Target, a YraN family protein from Candidatus Paracaedibacteraceae bacterium 'Lake Konstanz': MQGESVALAFLNLHGYHILAKRYRTPYGEIDIIARYETMIVCVEVKTRSTLNASLHAIQVRQQERIMNAYLHFIQSFPDYANDAVRFDVIVCAPNSKPLHIKNAFEANHD

Starting nanobody, numbered sequentially along the chain: QVQLVESGGGLVRPGGSLRLSCAASGSISRMNSLGWYRQAPGKQRELVARILGRGGIDYADSVKGRFTISRDNAKNAVYLQMNSLKPEDTAVYYCNAIRLGRTLLSYWGQGTQVTVSS

Every structure and every effect on binding described here is a computed prediction, not a measurement.

## Candidate 1

Q: What does G53->E/L100->M, in CDR2 and CDR3, do to the starting nanobody?

A: Computed binding goes down, so the start remains the incumbent, the best design so far. Binder G53 only grazes target E64 and N68, while L100 rests against target M67, Y70, L71 and A107 and hydrogen-bonds through its backbone to N108. The candidate has no reliable pose. Glutamate may repel target E64, or methionine may fit less well than branched leucine.

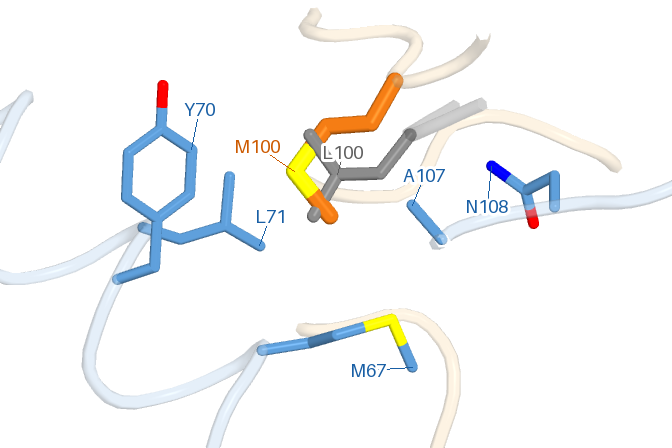
L100->M near target M67, Y70, L71, A107 and N108, with the old side chain gray, the new one orange and target residues blue. Here and below, any dashes link polar atoms that lie close in one sampled model; the text follows the consensus of the predictions, so the two can differ.

## Candidate 2

Q: How does G53->L/T103->M fare, again pairing CDR2 with CDR3?

A: It is predicted to bind more tightly and becomes the incumbent. The backbone of L53 hydrogen-bonds to target N68, and M103 lies against target A84, where threonine had no lasting contact. Methionine's longer, nonpolar side chain plausibly supplies the reach, though neither edit can be credited alone. The gain comes despite R54 losing its backbone hydrogen bond to target E64 and L100 leaving target L71.

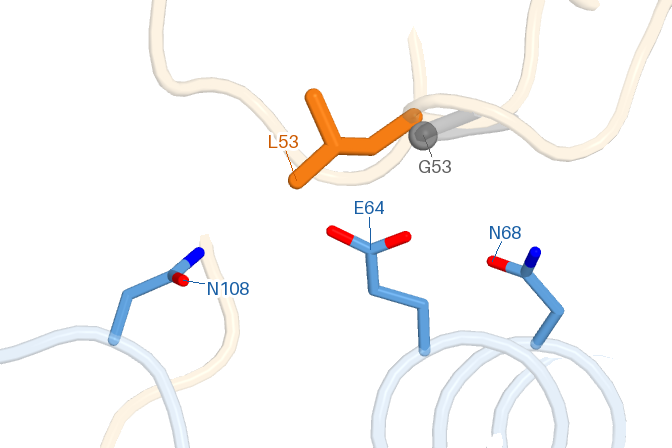
G53->L with target E64, N68 and N108.

## Candidate 3

Q: What follows when R54->S/D58->G removes opposite charges from CDR2?

A: The pair is expected to reduce affinity and is dropped. In the incumbent, R54 lies against target E64 and forms a salt bridge with it, while D58 touches and hydrogen-bonds to target Y27. Shortening both side chains may leave this loop with too little support, but the new contacts cannot be read with confidence.

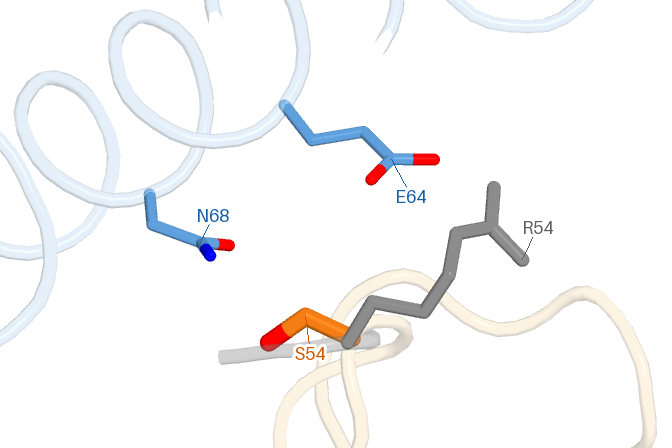
R54->S, laid onto the earlier design's pose, with target E64 and N68.

## Candidate 4

Q: L52->Y/L100->F turns leucines in CDR2 and CDR3 into aromatics. What is the effect?

A: The candidate is predicted to bind more weakly, and the incumbent stays. L52 sits against target Y27 and N68, and L100 against target M67, Y70, V85 and A107. Where the rings would settle is uncertain. Phenylalanine may crowd the patch around position 100, or tyrosine's hydroxyl may lack a partner.

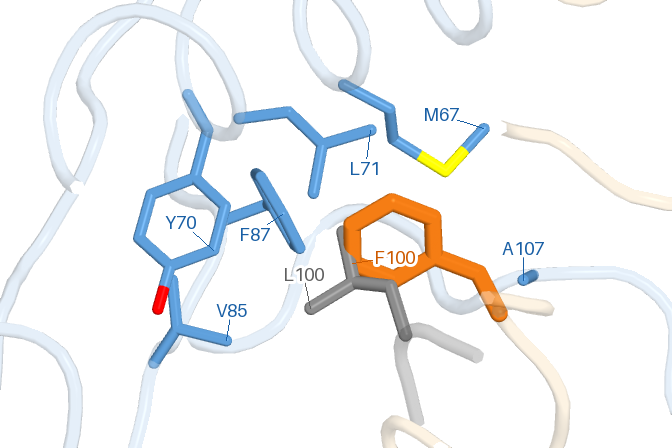
L100->F among target M67, Y70, L71, V85, F87 and A107.

## Candidate 5

Q: What comes of L52->F/G56->P, both in CDR2?

A: Computed binding goes up, and both edits enter the incumbent. F52 keeps leucine's contacts with target Y27 and N68 and also reaches L71. P56 meets target Y27, where glycine had no stable contact. Elsewhere, R50 now touches target Q75 and L53 touches target E64. The phenyl ring probably covers more nonpolar surface and proline may stiffen the loop, but their shares are not separated.

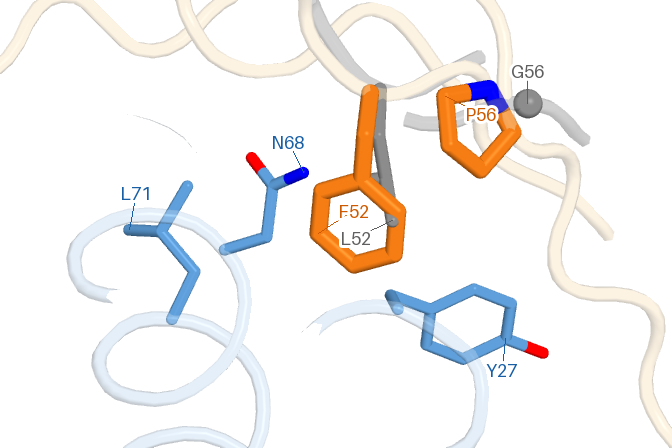
L52->F/G56->P with target Y27, N68 and L71.

## Candidate 6

Q: How does the incumbent respond to F52->T alone?

A: The edit is predicted to be very damaging, so F52 stays. Its ring spans target Y27, in a loop, and N68 and L71, on a helix, whereas the threonine version finds no convincing placement. A short, polar side chain probably cannot bridge that distance. As the only edit, it ties the loss to position 52.

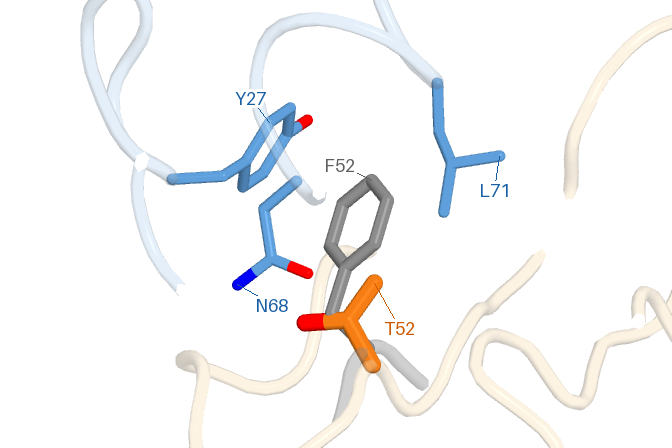
F52->T with target Y27, N68 and L71.

## Candidate 7

Q: What happens when R50->E reverses a charge in CDR2?

A: Computed binding drops sharply, and the edit is discarded. R50 leans on target Q75, and no trustworthy pose emerges with E50. Glutamate's shorter reach or negative charge could be responsible. Arginine makes no salt bridge to the target here, so its modest contact does not explain the size of the loss.

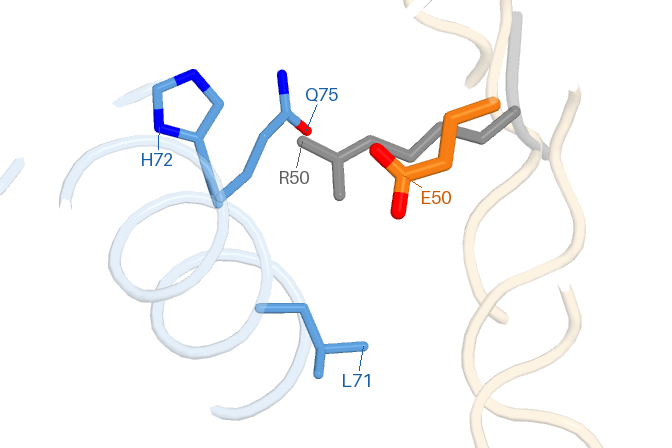
R50->E near target L71, H72 and Q75.

## Candidate 8

Q: R50->K/D58->T keeps the positive charge at 50 and neutralizes 58. How does it do?

A: It is predicted to bind much more weakly, leaving the incumbent in place. R50 contacts target Q75 and D58 hydrogen-bonds to target Y27, but their replacements cannot be placed reliably. Lysine may be a poor substitute for arginine's flat guanidinium group, or branched threonine may sit badly beside target Y27.

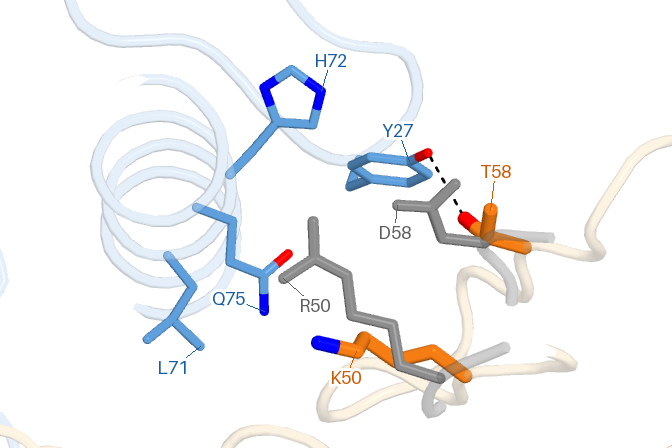
R50->K/D58->T with target Y27, L71, H72 and Q75.

## Candidate 9

Q: What do the small hydroxyl side chains of F52->T/R54->S do in CDR2?

A: They are expected to reduce affinity greatly and are not kept. The edits remove the ring lying on target Y27, N68 and L71 and the salt bridge to target E64, and the resulting pose is uncertain. F52->T already causes a large predicted loss alone, so this says little about serine at 54.

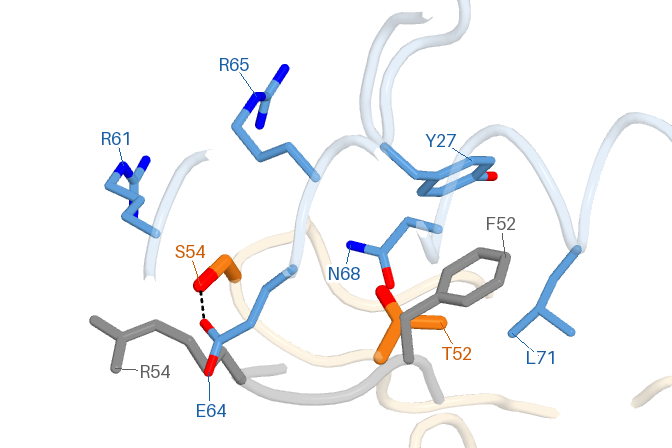
F52->T/R54->S with target Y27, R61, E64, R65, N68 and L71.

## Candidate 10

Q: What is the result of R54->S/P56->M in the same loop?

A: The pair is predicted to be tolerated, with no clear gain, so the incumbent stays. S54 gives up the salt bridge but still touches target E64 and adds a hydrogen bond to target N68. M56 rests on target Y27, as proline does. Meanwhile R50 loses target Q75 and L53 loses target E64. Gains and losses appear to cancel.

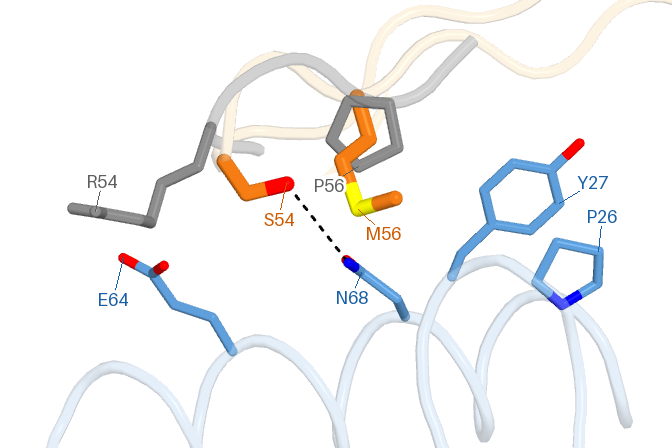
R54->S/P56->M with target P26, Y27, E64 and N68.

## Candidate 11

Q: How does F52->R/L100->Y, spanning CDR2 and CDR3, compare with the incumbent?

A: It is predicted to be very harmful and is set aside. F52 covers target Y27, N68 and L71, while L100 lies against target M67, Y70 and L71. The candidate yields no dependable pose. Arginine brings a charge to a largely nonpolar surface and tyrosine adds bulk and a hydroxyl, so either could be at fault.

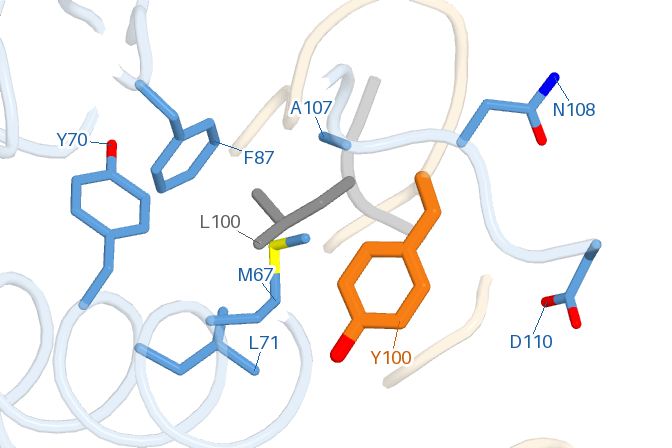
L100->Y among target M67, Y70, L71, F87, A107, N108 and D110.

## Candidate 12

Q: S33->G/L100->W trims a CDR1 residue and enlarges one in CDR3. What follows?

A: Computed binding goes down steeply, and neither edit is kept. S33 only brushes target L71, whereas L100 sits against target M67, Y70 and L71 with its backbone bonded to N108. The new arrangement is unresolved. Tryptophan may be too large for leucine's place, although glycine could also loosen CDR1.

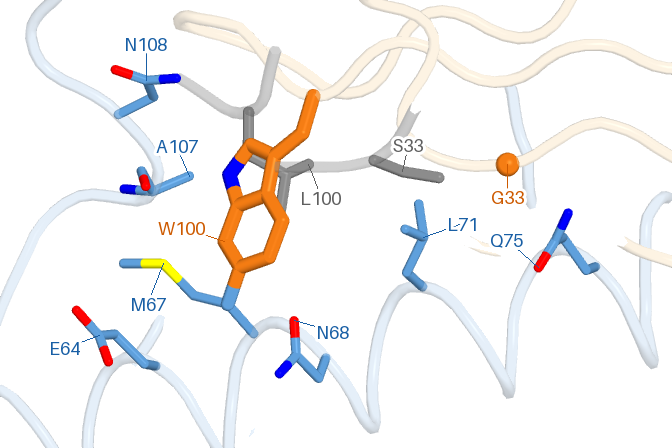
S33->G/L100->W with target E64, M67, N68, L71, Q75, A107 and N108.

## Candidate 13

Q: What does D58->N, an acid-to-amide edit in CDR2, change?

A: It is predicted to be harmless but no advance, and the incumbent keeps D58. Like aspartate, N58 touches and hydrogen-bonds to target Y27, which suggests that this contact needs no negative charge. Elsewhere, binder R30 gains a salt bridge to target D110, and R50 parts from target Q75.

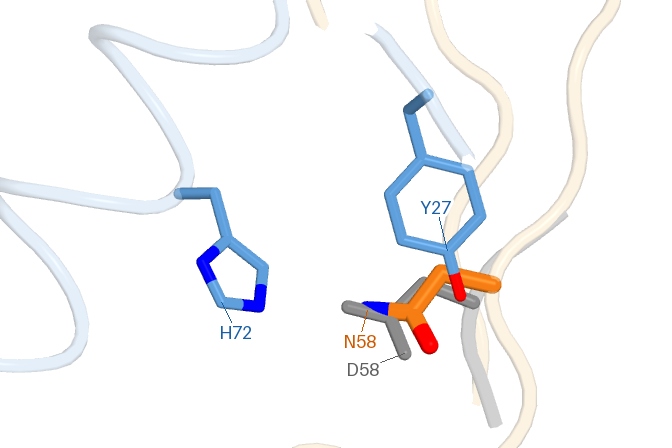
D58->N beside target Y27 and H72.

## Candidate 14

Q: How does a ring at the CDR2 position after F52, L53->F, affect the design?

A: Computed binding is about unchanged, so L53 stays. Phenylalanine lies against target E64 just as leucine does, while neighbouring R54 loses its packing against that residue. A larger hydrophobic side chain seems to have little to gain from a charged partner.

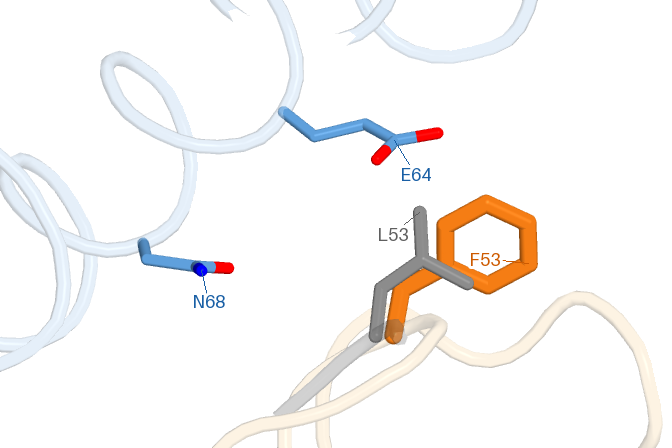
L53->F beside target E64 and N68.

## Candidate 15

Q: What happens with F52->W/I57->L, which keeps both CDR2 positions hydrophobic?

A: The candidate is predicted to bind far more weakly and is dropped. F52 fits against target Y27, N68 and L71, while I57 hardly reaches Y27. With no credible new pose, one inference is that tryptophan overfills the space at 52. Altered branching at 57 could also disturb the loop.

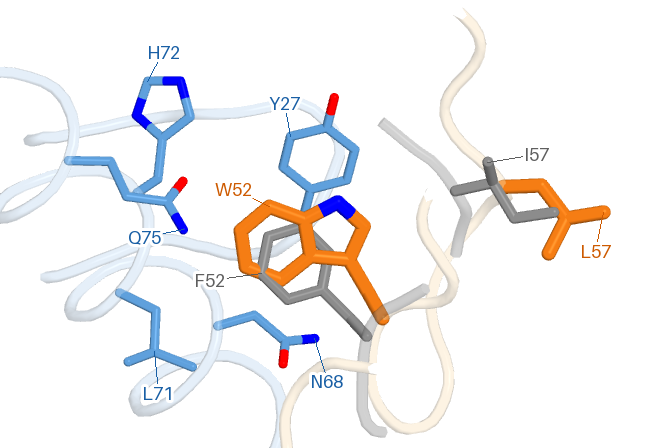
F52->W/I57->L with target Y27, N68, L71, H72 and Q75.

## Candidate 16

Q: What does R54->S do on its own?

A: It is expected to enhance affinity and joins the incumbent. Serine stays against target E64 and trades the salt bridge for a hydrogen bond to target N68, although R50 loses target Q75 and L53 loses target E64. A short polar side chain may cost less to hold still than a flexible arginine. Candidate 10 differs only by P56->M, which suggests that methionine there offsets this gain.

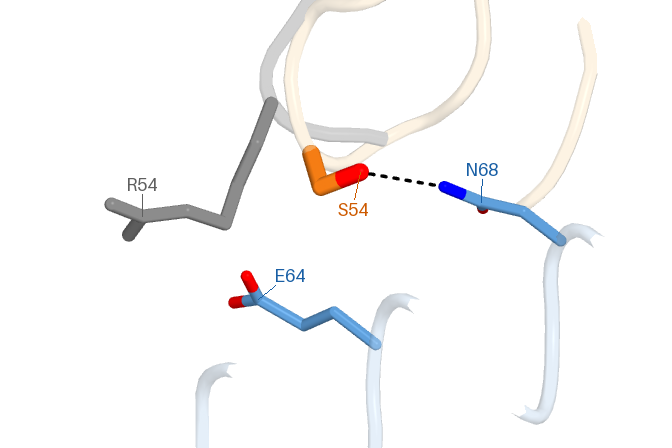
R54->S beside target E64 and N68.

## Candidate 17

Q: D58->G/G101->N adds a glycine to CDR2 and removes one from CDR3. How does it fare?

A: The pair is predicted to be advantageous and is carried forward. G58 loses aspartate's hydrogen bond and only skims target Y27, and P56 no longer rests there either. N101, like glycine, lightly brushes target V85, A107 and N108, and now D110 too. These contacts do not explain the gain. The incumbent now holds both edits of candidate 3, so their effect apparently depends on the surrounding sequence.

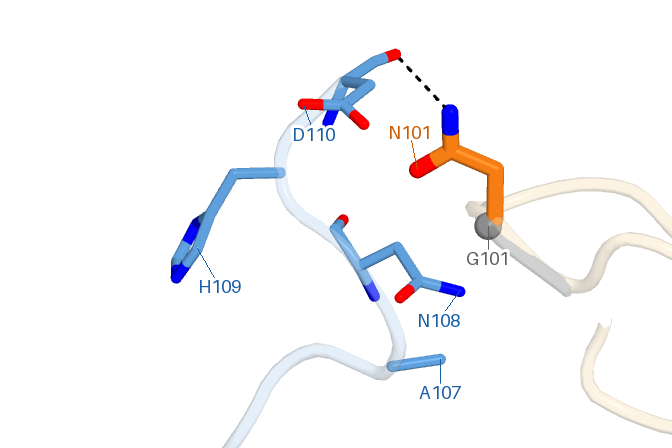
G101->N near target A107, N108, H109 and D110.

## Candidate 18

Q: What is the effect of S54->N, exchanging a hydroxyl for an amide in CDR2?

A: Computed binding holds roughly level, and S54 stays. Asparagine reproduces serine's contact with target E64 and its hydrogen bond to target N68. Either compact polar side chain seems able to fill this role.

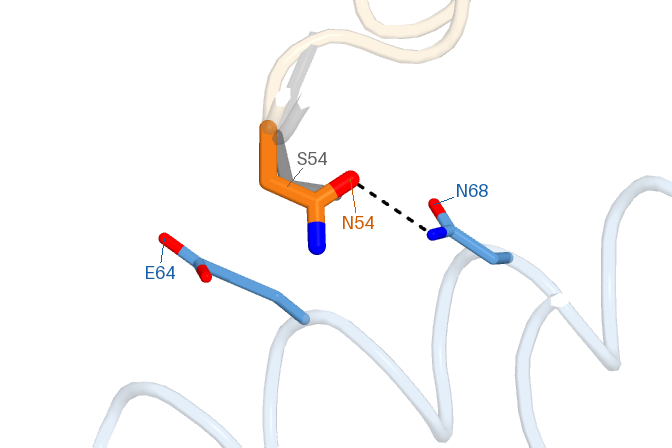
S54->N beside target E64 and N68.

## What this target wants

The best design overall is candidate 17: QVQLVESGGGLVRPGGSLRLSCAASGSISRMNSLGWYRQAPGKQRELVARIFLSGPIGYADSVKGRFTISRDNAKNAVYLQMNSLKPEDTAVYYCNAIRLNRMLLSYWGQGTQVTVSS

It carries L52->F/G53->L/R54->S/G56->P/D58->G/G101->N/T103->M and is predicted to bind far more tightly than the start, with a confidently modelled interface.

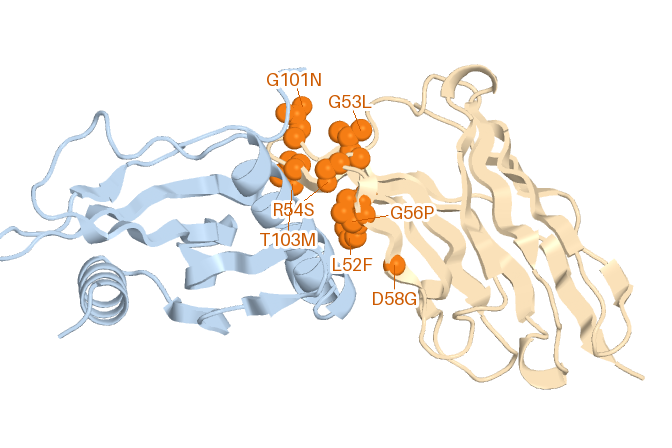
The whole final complex, with the target pale blue, the binder pale orange and side chains that differ from the start as orange spheres.

The predictions favor hydrophobic side chains of moderate size against the target's helical face. Binder F52 spans target Y27, N68 and L71. L100 meets target M67, Y70 and A107, with its backbone bonded to N108. Every candidate replacing L100 has lower computed binding, though each carries another edit too. Binder M103 on target D83 and A84, L104 on target I74, and framework L47 on target Q75 extend the packing.

Around this core, the predictions favor a small hydrogen-bonding residue at 54, serine or asparagine, facing target N68. Binder N32 hydrogen-bonds to target N108, R99 forms a salt bridge with target D110, and R102 pairs backbone to backbone with target V85. Position 53 accepts leucine or phenylalanine, proline appears preferable to methionine at 56, and 58 needs no charge. G58 and N101 are supported only as a pair.

The predictions argue most directly against threonine at 52 and glutamate in place of R50. Less certainly, because the evidence comes from paired edits, they disfavor tyrosine, tryptophan or arginine at 52, methionine or aromatics at 100, and K50 combined with T58.